# Reshaping a minibinder against PrtR

A phenylalanine sat on a strand of the target, its aromatic ring available to an approaching helix. That target was the HTH-type transcriptional regulator PrtR from Moraxellaceae, possibly a single domain of it, and its partner was a 74-residue minibinder.

Target sequence: MELKDRLKQSRKRAGKTQAEVAEAVKMSQPAYQALESGRNLKSSFLPLIANFLNVDPLWLTTGSESTPEKSNADISAMEVSIYQSGDPVPDGYVAIDYYDDVFVSAGNGYLNLEKPSNNKMLFPVDLIKECNVQPSATKVIHVRGESMFPKLKDGQAISIDMSARTIYDGEIYAFQVGDDTKIKYLFNWSDEGKGGFKAVSANPDKNQFPDEYYSPSKIESEGITILGQYWWKQVVKRVRR

Starting binder: SLRERFIKLIEKVMEELEDEPELRQWLEDLKNQVNKVDDMVFKVFLDNFQDFLEEFGDFDEEYFEELDEIKEAA

All structures and changes in binding came from computation, not measurement. Below, residues numbered above 100 belong to the target and the rest to the binder.

Binder helix 3 ran from that phenylalanine, F187, past Y185 to a loop carrying F149, P150, K151 and K153. Helix 2 reached the same loop and another bearing P204, D205 and K206. Each design was built on, and compared with, the template: the best sequence so far.

## L to F at position 30, D to L at position 38

L30 in helix 2 rested on P204, and D38, in a binder loop, formed a salt bridge with K198. Predicted affinity declined from the template's. F30 still met P204, but L38 found no lasting partner and the binder shifted. Leucine cannot pair with lysine, so the missing bridge was a plausible cost.

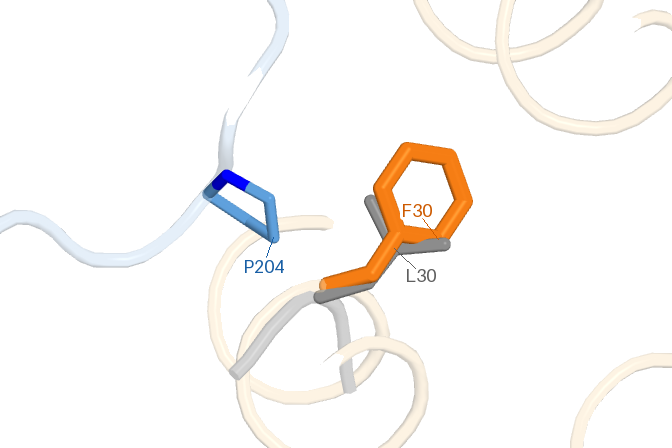
L to F at position 30 is shown beside P204, with the old side chain gray, the new orange and target residues blue. Each close-up shows one of several predicted models, with close polar atoms joined by dashes; the description keeps to bonds found in a majority of the models.

## D to E at position 29, D to R at position 38

D29 in helix 2 touched P204 and the like-charged D205, while D38 paired with K198. With these swaps, the binder was expected to bind far less tightly. E29 kept the same neighbors, R38 made no stable contact, and the binder moved. Reversing the charge near K198 may have turned attraction into repulsion.

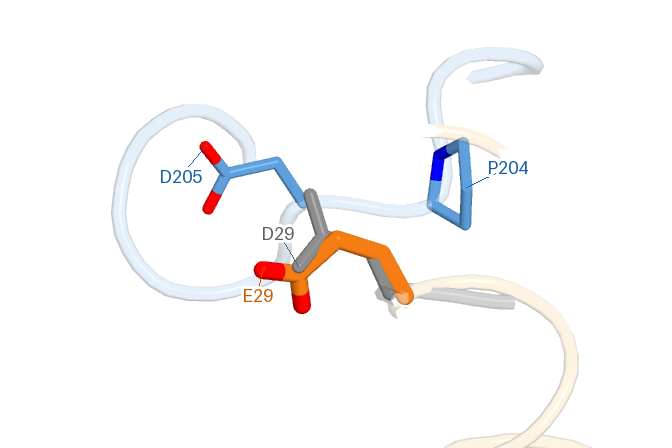
D to E at position 29 appears with P204 and D205.

## E to Q at position 55, F to V at position 56

In helix 3, E55 bridged to K153 and F56 covered F149 and P150. By prediction, this design might well bind as tightly as the template, which stayed in place. The binder shifted and V56 lost contact, while Q55 hydrogen-bonded to K153 and the P150 backbone, perhaps compensating.

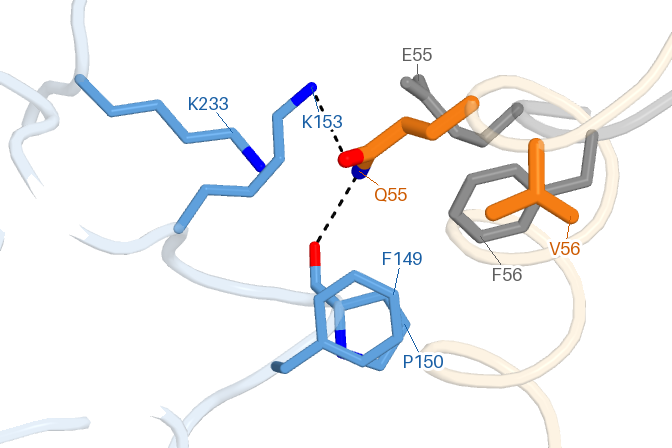
E to Q at position 55 and F to V at position 56 appear with F149, P150 and K153.

## M to I at position 40, V to E at position 41, E to Y at position 55

Along helix 3, M40 touched D169 and F187, V41 touched F187 and V200, and E55 paired with K153. Predicted affinity improved, and this design became the template.

In a shifted pose, I40 retained F187. E41 kept valine's contacts and added a salt bridge to K198, despite nearby D211. Y55 spread over F149, P150 and K153, while F56 left P150. Both the charge pair and the ring's broad nonpolar face probably helped, though their shares could not be separated.

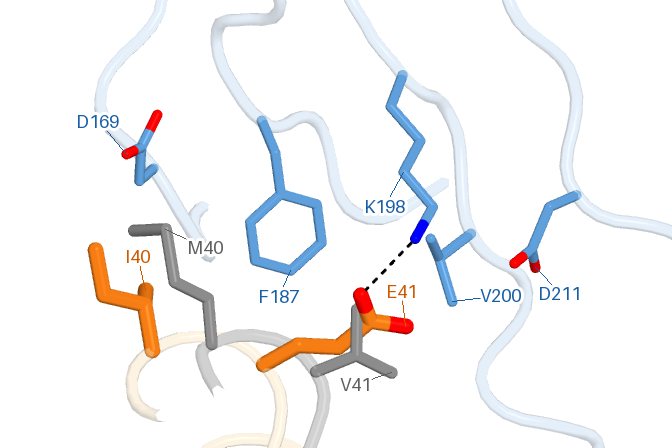
V to E at position 41 and M to I at position 40 appear with D169, F187, K198, V200 and D211.

## I to L at position 40, V to Y at position 44, Y to A at position 55

I40 leaned on F187, V44 in helix 3 on Y185 and F187, and Y55 on F149, P150 and K153. The design was expected to bind much more weakly. L40 added D169, and Y44 traded Y185 for G170 and a hydrogen bond to the D169 backbone. A55 only grazed its loop, and the D51 bridge to K151 vanished. Those losses likely outweighed the gains.

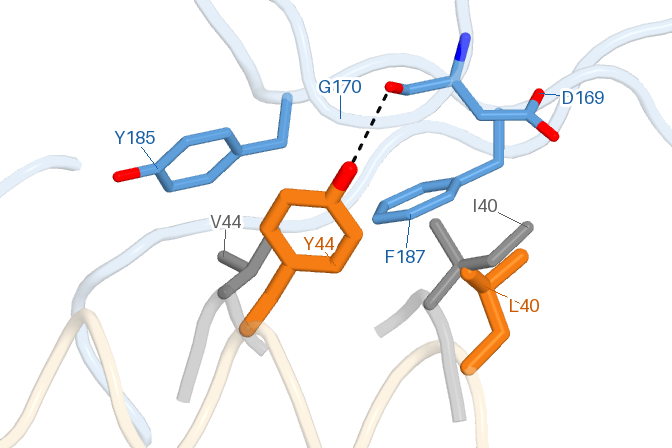
V to Y at position 44 and I to L at position 40 appear with D169, G170, Y185 and F187.

## F to M at position 45, F to V at position 56

F45 in helix 3 had no consistent target contact, and F56 now touched only F149. The prediction was that this design might well bind more tightly, so it became the template. Neither M45 nor V56 engaged the target steadily, leaving the gain unexplained by contacts.

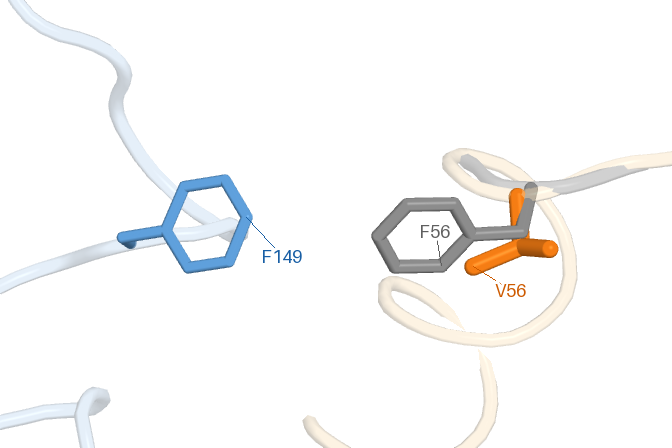
F to V at position 56 appears with F149.

## D to F at position 29, Q to E at position 33

D29 lay against P204 and D205, and Q33 in helix 2 against K206. Predicted affinity held about level, and the template remained. Both new residues kept those neighbors. Removing the charge beside D205 brought no evident benefit, and E33 formed no salt bridge with K206.

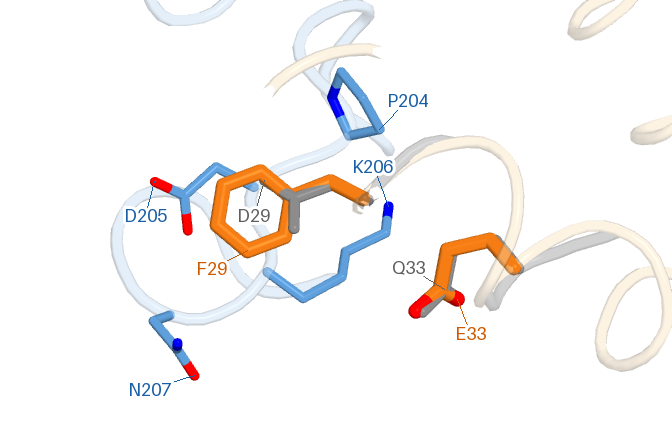
D to F at position 29 and Q to E at position 33 appear with P204, D205 and K206.

## L to M at position 30, E to K at position 41, F to Q at position 52

L30 touched P204, E41 met F187 and K198, and F52 in helix 3 just brushed P150. Binding was expected to be far weaker. No reliable placement emerged, so new contacts were unknown. Lysine facing K198 was one suspect, and losing nonpolar bulk at 52 another.

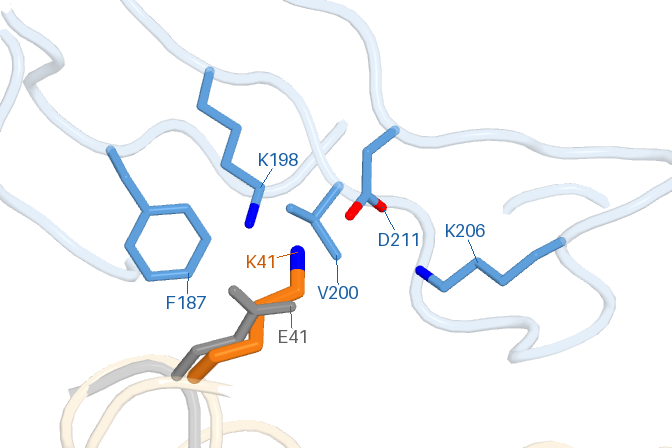
E to K at position 41 is overlaid on the earlier pose near F187, K198 and D211.

## D to E at position 29, E to Q at position 41

D29 sat by P204 and D205, and E41 lay on F187 while bridging to K198. This design might well bind less tightly, according to the prediction. E29 changed no contacts. Q41 kept F187 but offered K198 only a hydrogen bond. Since glutamine nearly matches glutamate in shape, this suggested that the charge mattered.

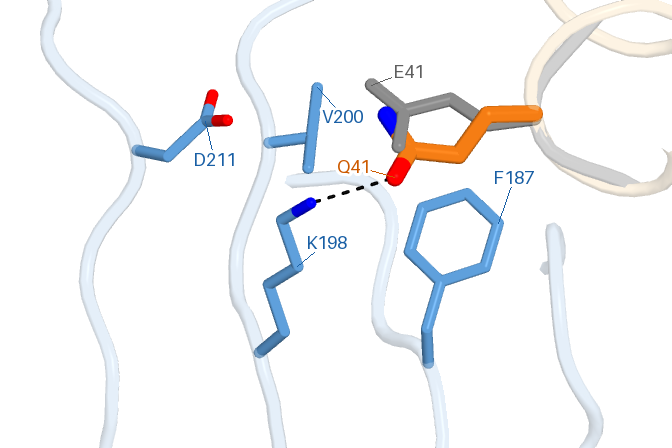
E to Q at position 41 appears with F187, K198, V200 and D211.

## F to M at position 52, Y to F at position 55

F52 skimmed P150, and Y55 covered F149, P150 and K153. Computed affinity stayed close to that of the template, which was retained. M52 settled on F149 and P150, and F55 preserved tyrosine's contacts, suggesting that the hydroxyl was dispensable.

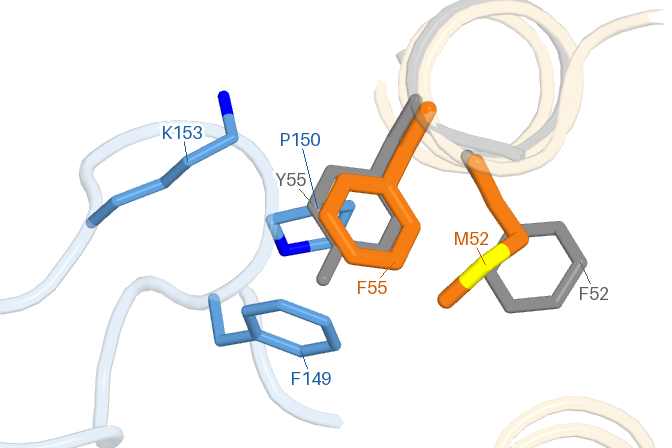
Y to F at position 55 and F to M at position 52 appear with F149, P150 and K153.

## D to I at position 29, F to S at position 52

D29 contacted P204 and D205, while F52 scarcely reached P150. The binder was expected to hold far less tightly. I29 and S52 had the same neighbors, but the binder moved. N48 exchanged Y185 for a hydrogen bond to the A202 backbone, and W26 lost its bond to the F149 backbone. Bulk at 52 may have supported the binder's own packing.

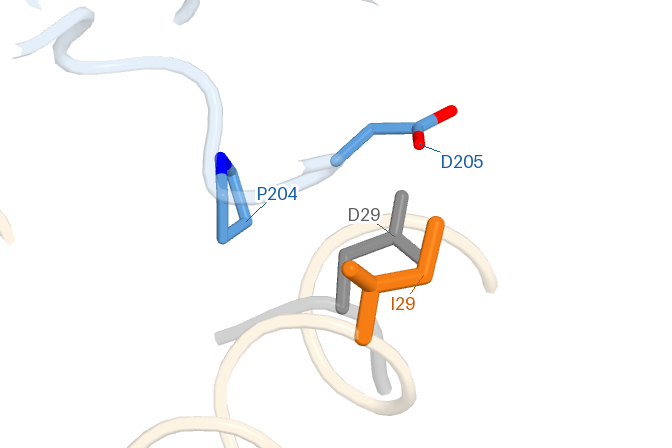
D to I at position 29 appears with P204 and D205, the old binder overlaid on the new pose.

## L to F at position 30, I to G at position 40, E to D at position 41

L30 met P204, I40 and E41 shared F187, and E41 also paired with K198. Modelling suggested this design might well bind far more weakly. F30 and D41 kept those contacts, but G40 hardly reached F187, and W26 lost its hydrogen bond. Glycine probably both uncovered the ring and loosened the helix.

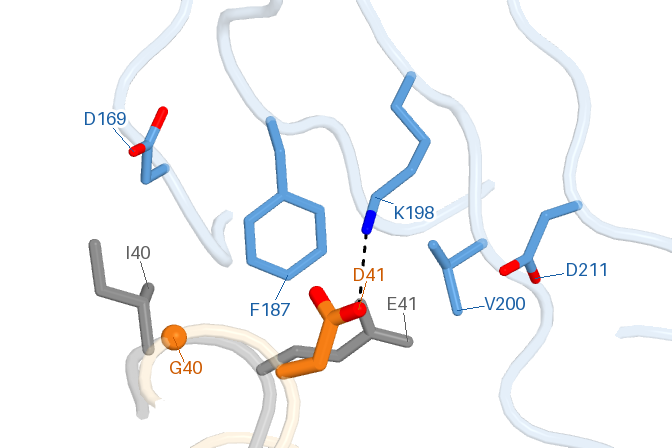
E to D at position 41 and I to G at position 40 appear with F187, K198 and D211.

## Q to H at position 33, V to E at position 44, F to Y at position 52

Q33 touched K206, V44 nestled against Y185 and F187, and F52 lay at the edge of P150. Predicted affinity fell steeply. The complex could not be placed with confidence. Burying a carboxylate against aromatic rings could have been costly, as could a hydroxyl at 52.

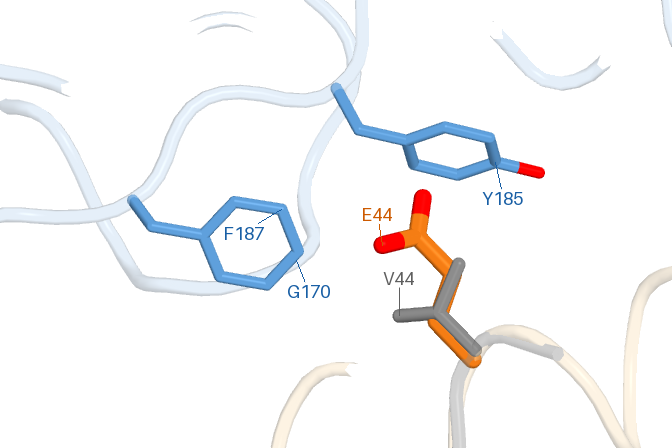
V to E at position 44 is overlaid on the earlier pose near G170, Y185 and F187.

## D to R at position 29, I to F at position 40

D29 bordered P204 and D205, and I40 rested on F187. With these swaps, weaker binding was expected. Yet R29 gained a salt bridge to D205 and F40 still met F187. The contacts did not explain the decline, a reminder that an added bridge guarantees nothing.

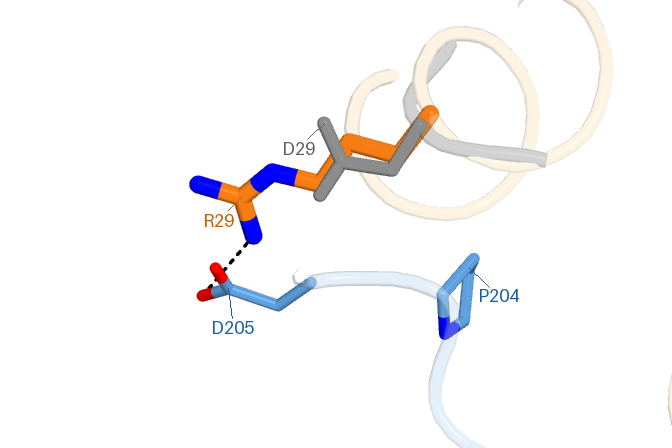
D to R at position 29 appears with P204 and D205.

## E to R at position 41, Y to N at position 55

E41 engaged F187 and K198, and Y55 spanned F149, P150 and K153. As modelled, this design might well bind far less tightly. R41 bridged to D211 but brought positive charge near K198 and K206. N55 hydrogen-bonded to K153 while abandoning F149 and P150, and V44 lost F187. Repulsion and reduced packing probably combined.

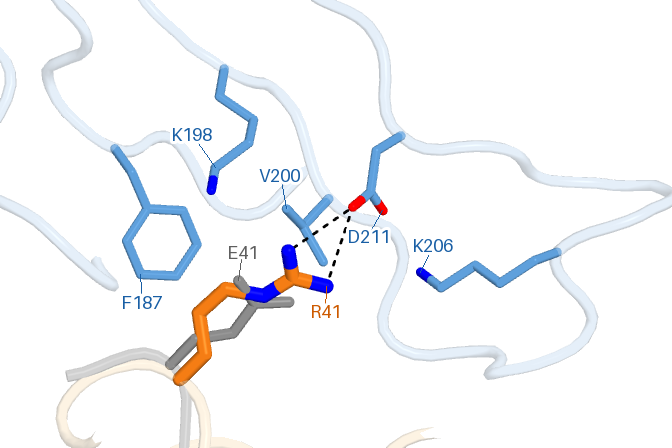
E to R at position 41 appears with F187, K198, K206 and D211.

## W to H at position 26, D to E at position 51

W26 in helix 2 touched F149, P150 and P204 and hydrogen-bonded to the F149 backbone, while D51 in helix 3 paired with K151. Predicted affinity was essentially unchanged, so the template stood. H26 lost P150 and the hydrogen bond. The longer E51 reached P150 and bridged to both K151 and K233, possibly offsetting that loss.

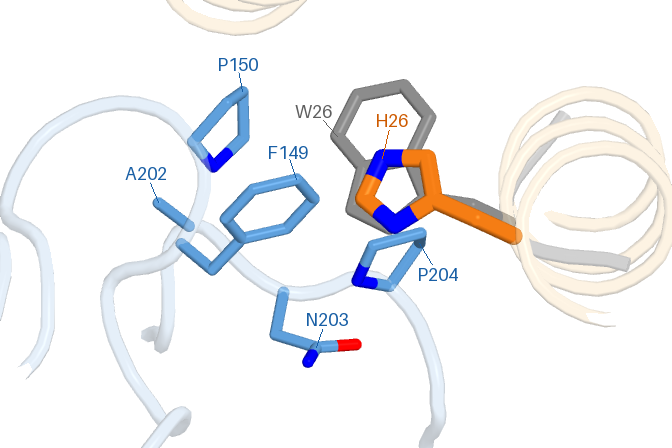
W to H at position 26 appears with F149, P150 and P204.

## W to I at position 26, D to T at position 29, Y to V at position 55

W26 lay across F149, P150 and P204, D29 against P204 and D205, and Y55 over F149, P150 and K153. Much weaker binding was expected. I26 met only P204 and D205, T29 touched K206, and V55 lost K153. Removing both rings likely left the F149 loop poorly covered.

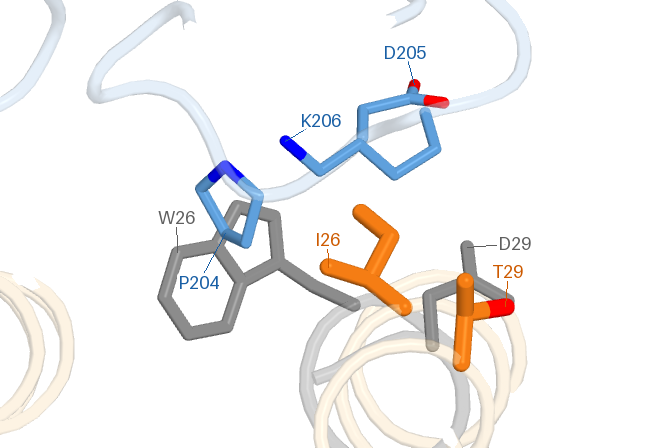
W to I at position 26 and D to T at position 29 appear with P204, D205 and K206, the old binder overlaid on the new pose.

## V to L at position 44, Y to D at position 55

V44 contacted Y185 and F187, and Y55 covered F149, P150 and K153. The prediction was that this design might well bind less tightly. L44 kept both aromatic partners, while D55 bridged to K153 but left F149 and P150. N48 lost packing and W26 its hydrogen bond. The charge pair seemed a poor substitute for a ring, though leucine may also have contributed.

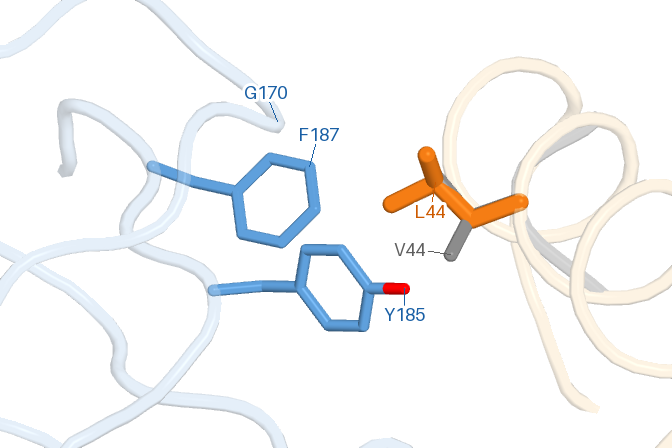
V to L at position 44 appears with G170, Y185 and F187, the old binder overlaid on the new pose.

## What PrtR wanted from a binder

The best design carried M to I at position 40, V to E at position 41, F to M at position 45, E to Y at position 55 and F to V at position 56. It was predicted to bind far more tightly than the start, with a confidently modelled interface.

Final binder: SLRERFIKLIEKVMEELEDEPELRQWLEDLKNQVNKVDDIEFKVMLDNFQDFLEYVGDFDEEYFEELDEIKEAA

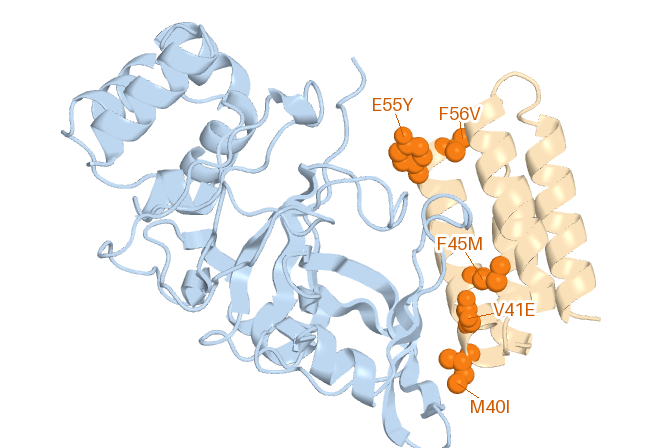
The whole final complex is shown with the target pale blue, the binder pale orange and side chains differing from the start as orange spheres.

Because swaps came in groups, each preference remained an inference. On helix 3, the predictions favored compact nonpolar residues at 40 and 44 against F187, glutamate at 41 facing K198, and tyrosine or phenylalanine at 55 over F149, P150 and K153. N48 supplied a hydrogen bond to Y185, and an acid at 51 paired with K151. Position 52 suited phenylalanine or methionine, despite phenylalanine's slight contact.

On helix 2, W26 spanned F149, P150 and P204, with histidine tolerated alongside E51. D29, L30 and Q33 lined the P204 to K206 loop, where no swap brought a predicted gain.

The predictions argued against positive charge near K198, glycine at 40, an acid or a bulky ring at 44, polar groups at 52, and giving up the ring at 55.